# Varying a nanobody against a nitrate reductase

The target was a nitrate reductase from Paenibacillaceae, possibly a single domain of it.

Target sequence: MMNDLSVVRSLELPHGYIAAGYVRNYIWDYLHGYHTRTPLNDIDVIYYNKEELDEEVEKKLEQQLKQATGNPLWSVKNQARMHIQNGNRPYLSIQDAISYWPETATAVAITLEADNRISYVCPHGLDDMFECRVRQSPLFKDEAYYQKRVRGKQWEAIWPKLTFIGL

Starting nanobody, numbered sequentially along the chain: EVQLVESGGGVVQPGGSLRLSCAASGFTWSDYGMSWVRQAPGKGPEWVSWIDGFGDLIFYADSVKGRFTISRDNSKNTLYLQMNSLRPEDTALYYCATDFNGPRGLHSSSQGTLVTVSS

All structures and binding changes described here were computed predictions, not laboratory measurements.

## Position 59 and the binding loops

The first variant changed nanobody Asp31 to Glu and Phe59 to Trp, and was a far poorer predicted binder than the starting design. Asp31 had rested against target His35, and Phe59 had occupied a hydrophobic patch formed by target Ile27, Tyr120, Leu126 and Phe130. The variant could not be placed reliably on the target. The larger tryptophan may have crowded the patch, but neither change was tested alone.

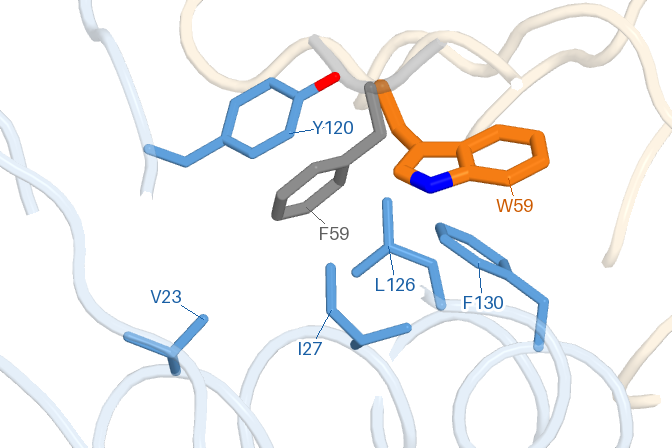
Phe59 to Trp, laid onto the earlier pose, with the old side chain gray, the new one orange, and target Val23, Ile27, Tyr120, Leu126 and Phe130 blue. The close-ups each come from a single predicted structure, whose polar contacts are dashed; a bond that most other predictions lack is treated as absent in the text.

Changing Gly53 to Ala together with Phe59 to Arg also made predicted binding far weaker. The backbone of Gly53 had hydrogen-bonded to target Tyr30, and the variant had no dependable binding position. Burying a charge in the hydrophobic patch would probably be costly, although the added methyl group at position 53 could also have interfered.

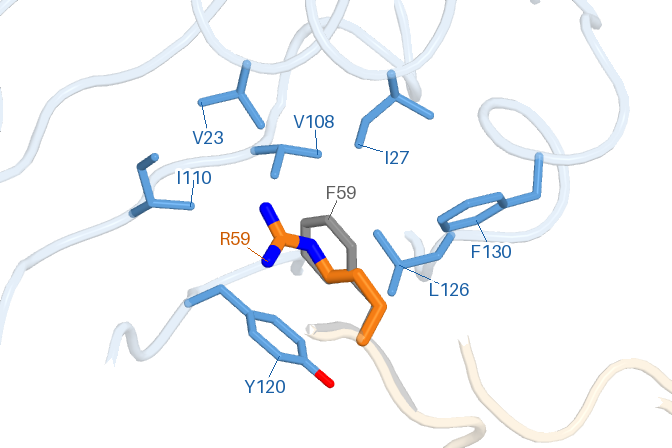
Phe59 to Arg, laid onto the earlier pose, with target Val23, Ile27, Val108, Ile110, Tyr120, Leu126 and Phe130.

Asp52 to Gly with Arg104 to Ile was predicted to be strongly deleterious. Asp52 had hydrogen-bonded to target Tyr26 and touched Tyr30, while Arg104 had formed a salt bridge with target Glu131. Neither new side chain could supply those polar interactions, and the modelled complex became uncertain. Which loss mattered more remained unresolved.

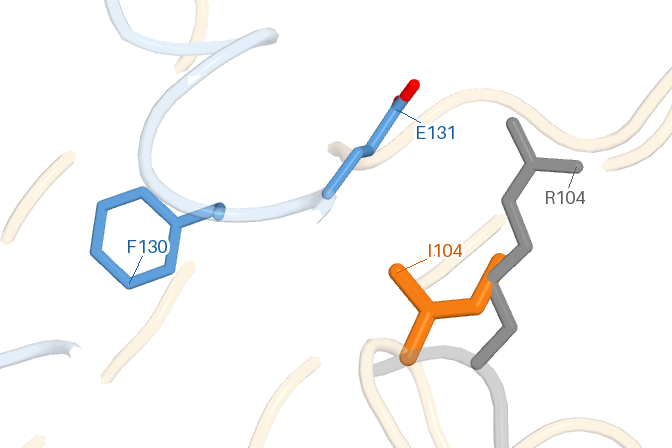
Arg104 to Ile, with target Phe130 and Glu131.

## Phenylalanines at the rim

Phe54 to Asp, in CDR2, was predicted to be neutral, so the starting sequence remained the working design. The phenylalanine had only grazed target Tyr26 and Tyr30, and the aspartate stayed marginally in reach of Tyr30. Such light contact may explain why two very different side chains were interchangeable.

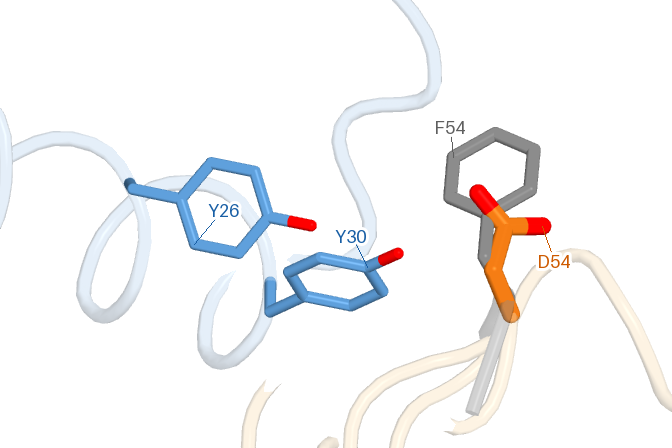
Phe54 to Asp, with target Tyr26 and Tyr30.

Pairing Phe54 to Asp with Phe100 to Ala gave a better predicted binder, and both changes entered the working design. Since Asp54 alone had been neutral, the gain pointed to Ala100, at least in this pairing. Phe100 had merely brushed target Lys161 and the alanine made no consistent contact, so the contacts did not explain the benefit.

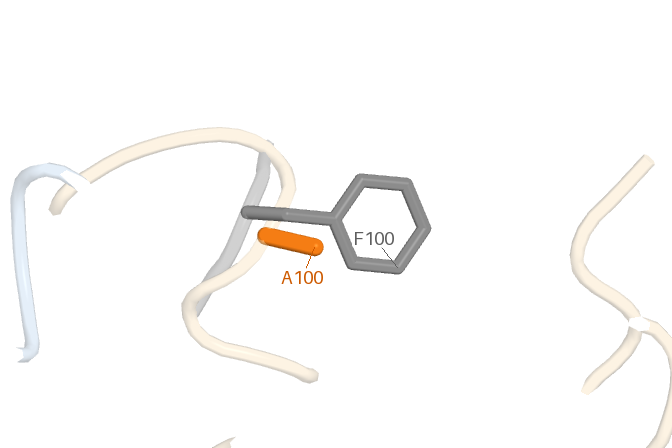
Phe100 to Ala, with no target residue close enough to be drawn.

## CDR3 and the target loops facing it

With Pro103 changed to Leu, predicted binding was about the same, and the proline was kept. It had lain at the fringe of target Phe130 and Lys161, and the leucine found no regular partner. In this design there was apparently little contact to lose.

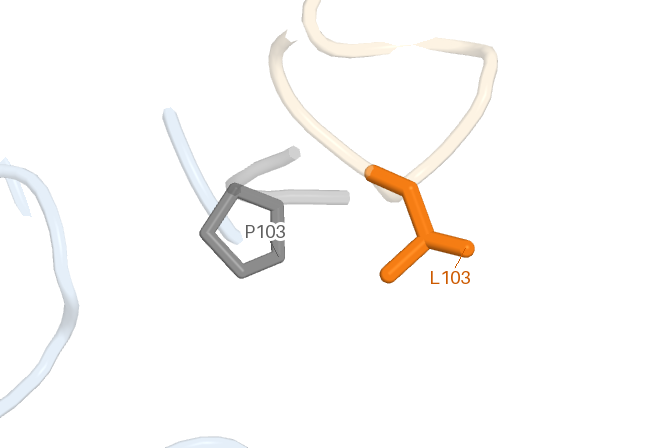
Pro103 to Leu, with the old binder laid onto the new pose and no target residue near enough to draw.

His107 to Arg was predicted to be beneficial and joined the working design. The histidine had made no consistent contact, and the arginine only skimmed target Leu31 and Phe130, but other nanobody residues gained partners. Tyr32 met target Gly33, Pro103 settled against target His32, and Asp99 gave up target Tyr30 while forming a salt bridge with target Lys161. The benefit therefore seemed indirect, perhaps arising from a different seating of CDR3.

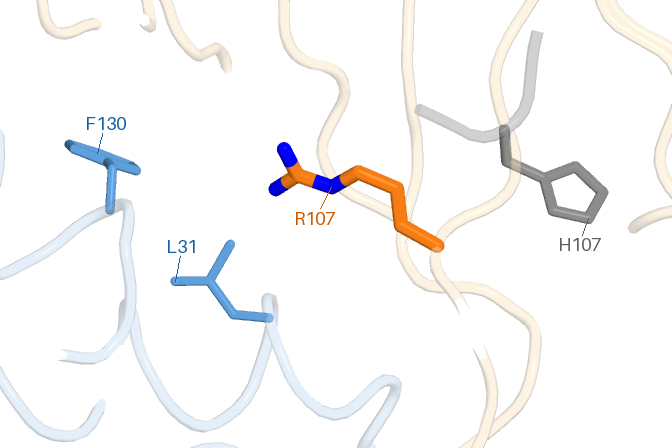
His107 to Arg, with target Leu31 and Phe130 and the old binder laid onto the new pose.

Pro103 to Leu, repeated with Arg107 present, produced a poorer predicted binder and was dropped. The proline had by now nestled against target His32, Tyr34 and Pro160, and leucine kept none of these contacts. Nanobody Asp99 traded its salt bridge for target Tyr30 again, Arg104 left target Pro160, and Gly105 lost a backbone hydrogen bond to target Lys161. A previously neutral change had apparently become costly once the proline had a place in the interface.

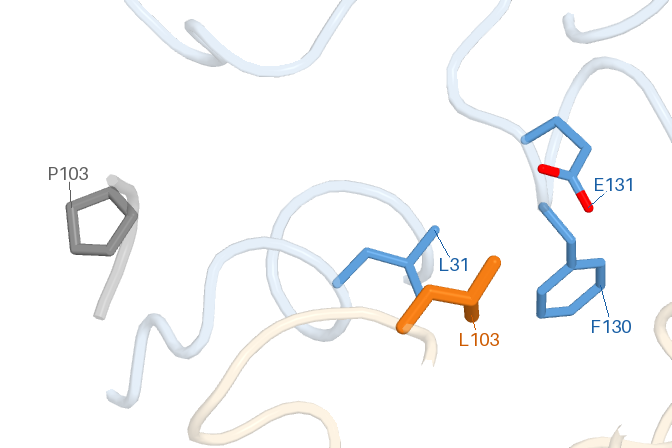
Pro103 to Leu, with target Leu31, Phe130 and Glu131 and the old binder laid onto the new pose.

Predicted binding was also weaker when Pro103 became Gly. Glycine made only glancing contact with target Leu31 and Lys161. The salt bridge from nanobody Asp99 disappeared, as did the contacts of Tyr32 with target Gly33 and Arg104 with target Pro160. Because removing the side chain also hurt, leucine's bulk was unlikely to be the whole explanation.

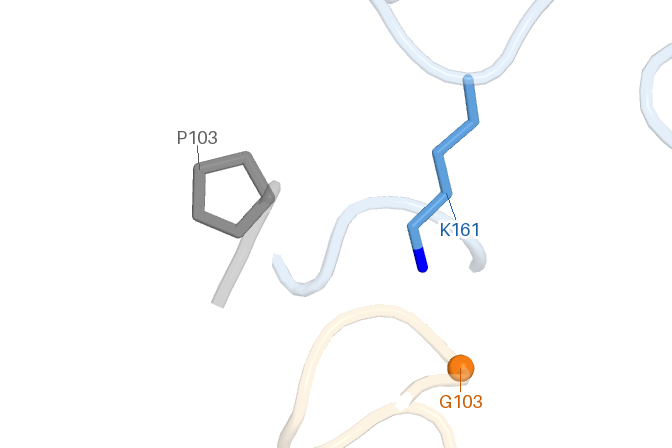
Pro103 to Gly, with target Lys161 and the old binder laid onto the new pose.

The neighbouring change, Gly102 to Thr, was predicted to be deleterious. Glycine had lightly touched target His32 and Lys161, whereas threonine held no lasting contact. Nanobody Tyr32, Asp99 and Pro103 lost the interactions they had gained with Arg107. Glycine permits backbone angles that a branched residue resists, and the loop may have needed that freedom.

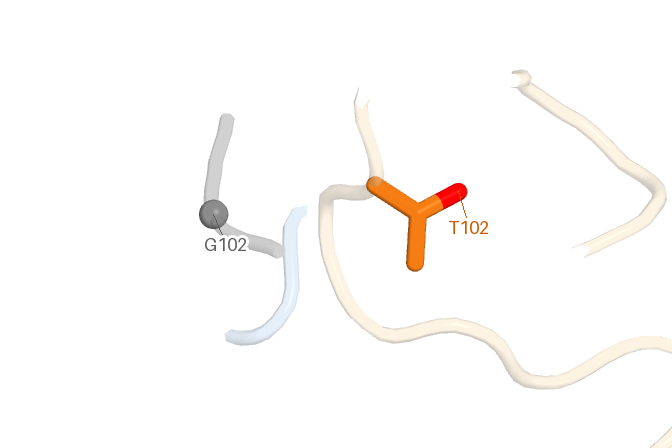
Gly102 to Thr, with the old binder laid onto the new pose and no target residue within drawing range.

Changing Pro103 to Gln yielded a poorer predicted binder, leaving the working design unchanged. Glutamine replaced the proline's packing with a faint contact to target Lys161, and nanobody Tyr32, Asp99 and Arg104 lost the same partners as with Gly103. Hydrophobic, minimal and polar replacements had all fallen short alongside Arg107, suggesting that the proline ring both fitted the target and shaped the loop.

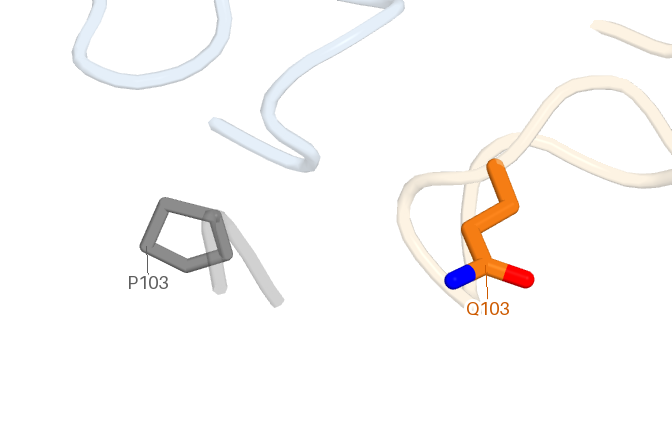
Pro103 to Gln, with the old binder laid onto the new pose and no target residue close enough to show.

## Around target Tyr26 to His35

Asp52 to Asn strengthened predicted binding and was carried into the working design. Asparagine preserved the hydrogen bond to target Tyr26 and the contact with Tyr30, though it no longer packed against Tyr26. With no new contact to explain the gain, one possibility was that a neutral amide was easier than a carboxylate to shield from water beside these rings.

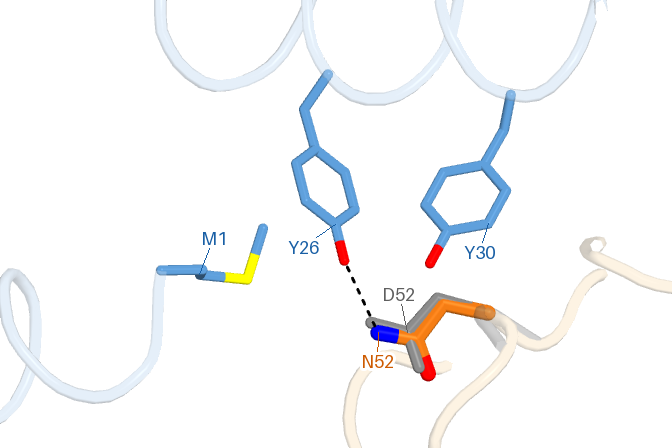
Asp52 to Asn, with target Met1, Tyr26 and Tyr30.

In the Asn52 background, Pro103 to Leu was predicted to be strongly deleterious. Packing against target His32, Tyr34 and Pro160 gave way to a slight touch on Lys161. Nanobody Tyr32 parted from target Gly33, and Asp99 lost both its backbone hydrogen bond to that glycine and its salt bridge. The proline's value again appeared to depend on the interactions around it.

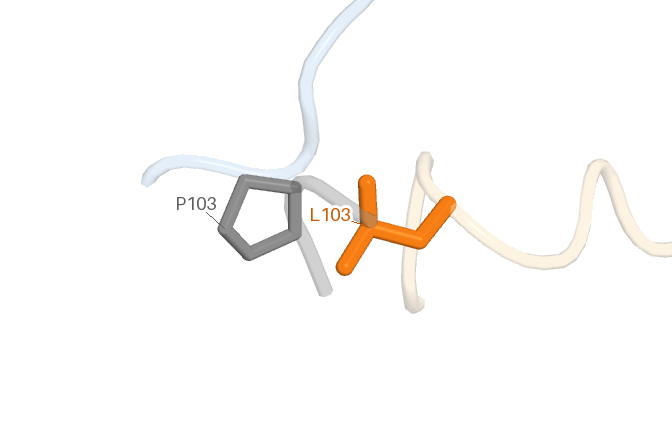
Pro103 to Leu, with the old binder laid onto the new pose and no target residue near enough to appear.

The variant changing Trp50 to Tyr was a far poorer predicted binder and was set aside. Tryptophan had spanned target Ile27, Tyr30 and Phe130, and with tyrosine no trustworthy arrangement of the complex emerged. The smaller, hydroxyl-bearing ring probably could not cover the same hydrophobic surface.

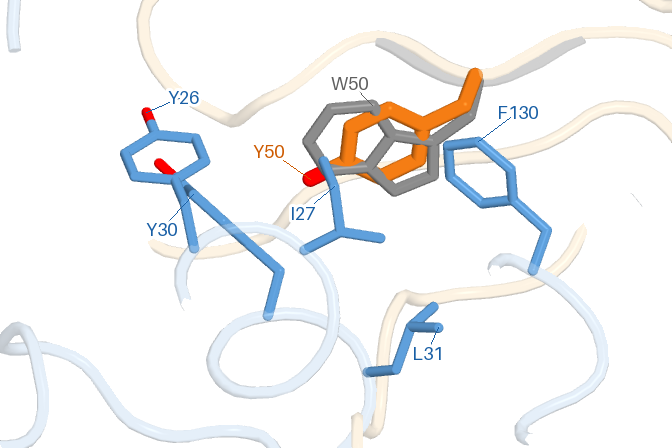
Trp50 to Tyr, laid onto the earlier pose, with target Tyr26, Ile27, Tyr30, Leu31 and Phe130.

Tyr32 to Pro, in CDR1, left predicted binding far weaker and was not kept. Tyrosine had lain against target Gly33 and His35 and hydrogen-bonded to the histidine. Proline only grazed target Tyr30, and nanobody Asp31 also lost its packing against His35. Besides removing the aromatic side chain, proline may have distorted the loop.

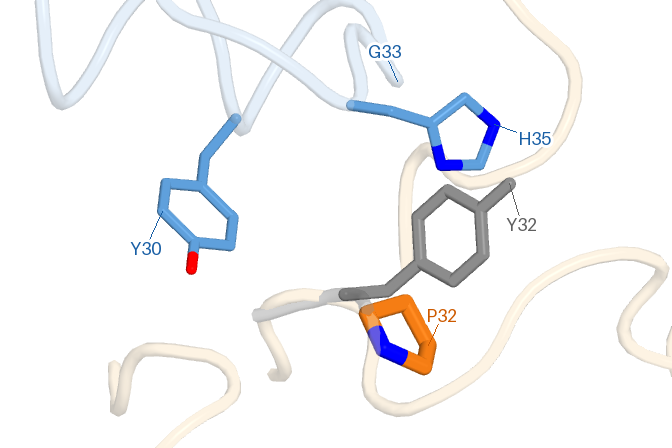
Tyr32 to Pro, with target Tyr30, Gly33 and His35.

## The interface as a whole

The best design combined Asp52 to Asn, Phe54 to Asp, Phe100 to Ala and His107 to Arg. It was a far better predicted binder than the start, with a confidently modelled interface.

Its sequence: EVQLVESGGGVVQPGGSLRLSCAASGFTWSDYGMSWVRQAPGKGPEWVSWINGDGDLIFYADSVKGRFTISRDNSKNTLYLQMNSLRPEDTALYYCATDANGPRGLRSSSQGTLVTVSS

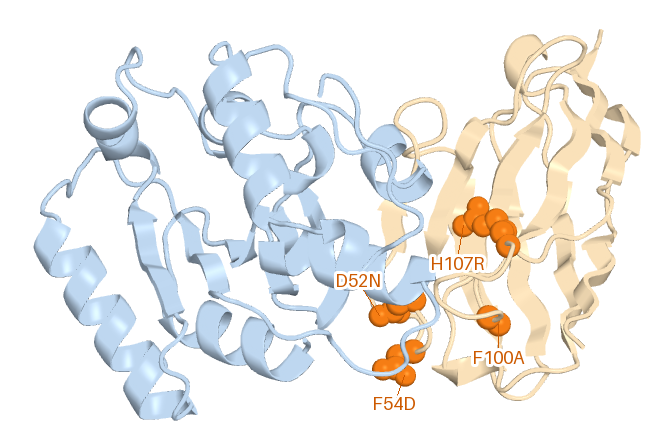
The whole final complex, with the target pale blue, the nanobody pale orange and the side chains that differ from the start as orange spheres.

The predictions favored aromatic cover for the target's hydrophobic surface around Ile27, Tyr30, Tyr120, Leu126 and Phe130, supplied by nanobody Trp47, Trp50 and Phe59, with Leu57 nearby against target Met1, Tyr26 and Ile118. Beside this core, they favored a neutral hydrogen-bonding side chain at position 52 facing target Tyr26, and tyrosine at position 32 facing target His35.

In CDR3, the preferred combination was a small Ala100, a flexible Gly102, a rigid Pro103 and arginine at 107. With these in place, nanobody Asp99 and Gly105 engaged target Lys161, while the proline met target His32, Tyr34 and Pro160. At the rim of CDR2, position 54 accepted either phenylalanine or aspartate.

The predictions argued against shrinking Trp50 to tyrosine, placing proline at 32, or replacing Gly102 or Pro103 once Arg107 was present. They also cautioned against extra bulk or charge at position 59, though that evidence came only from paired changes.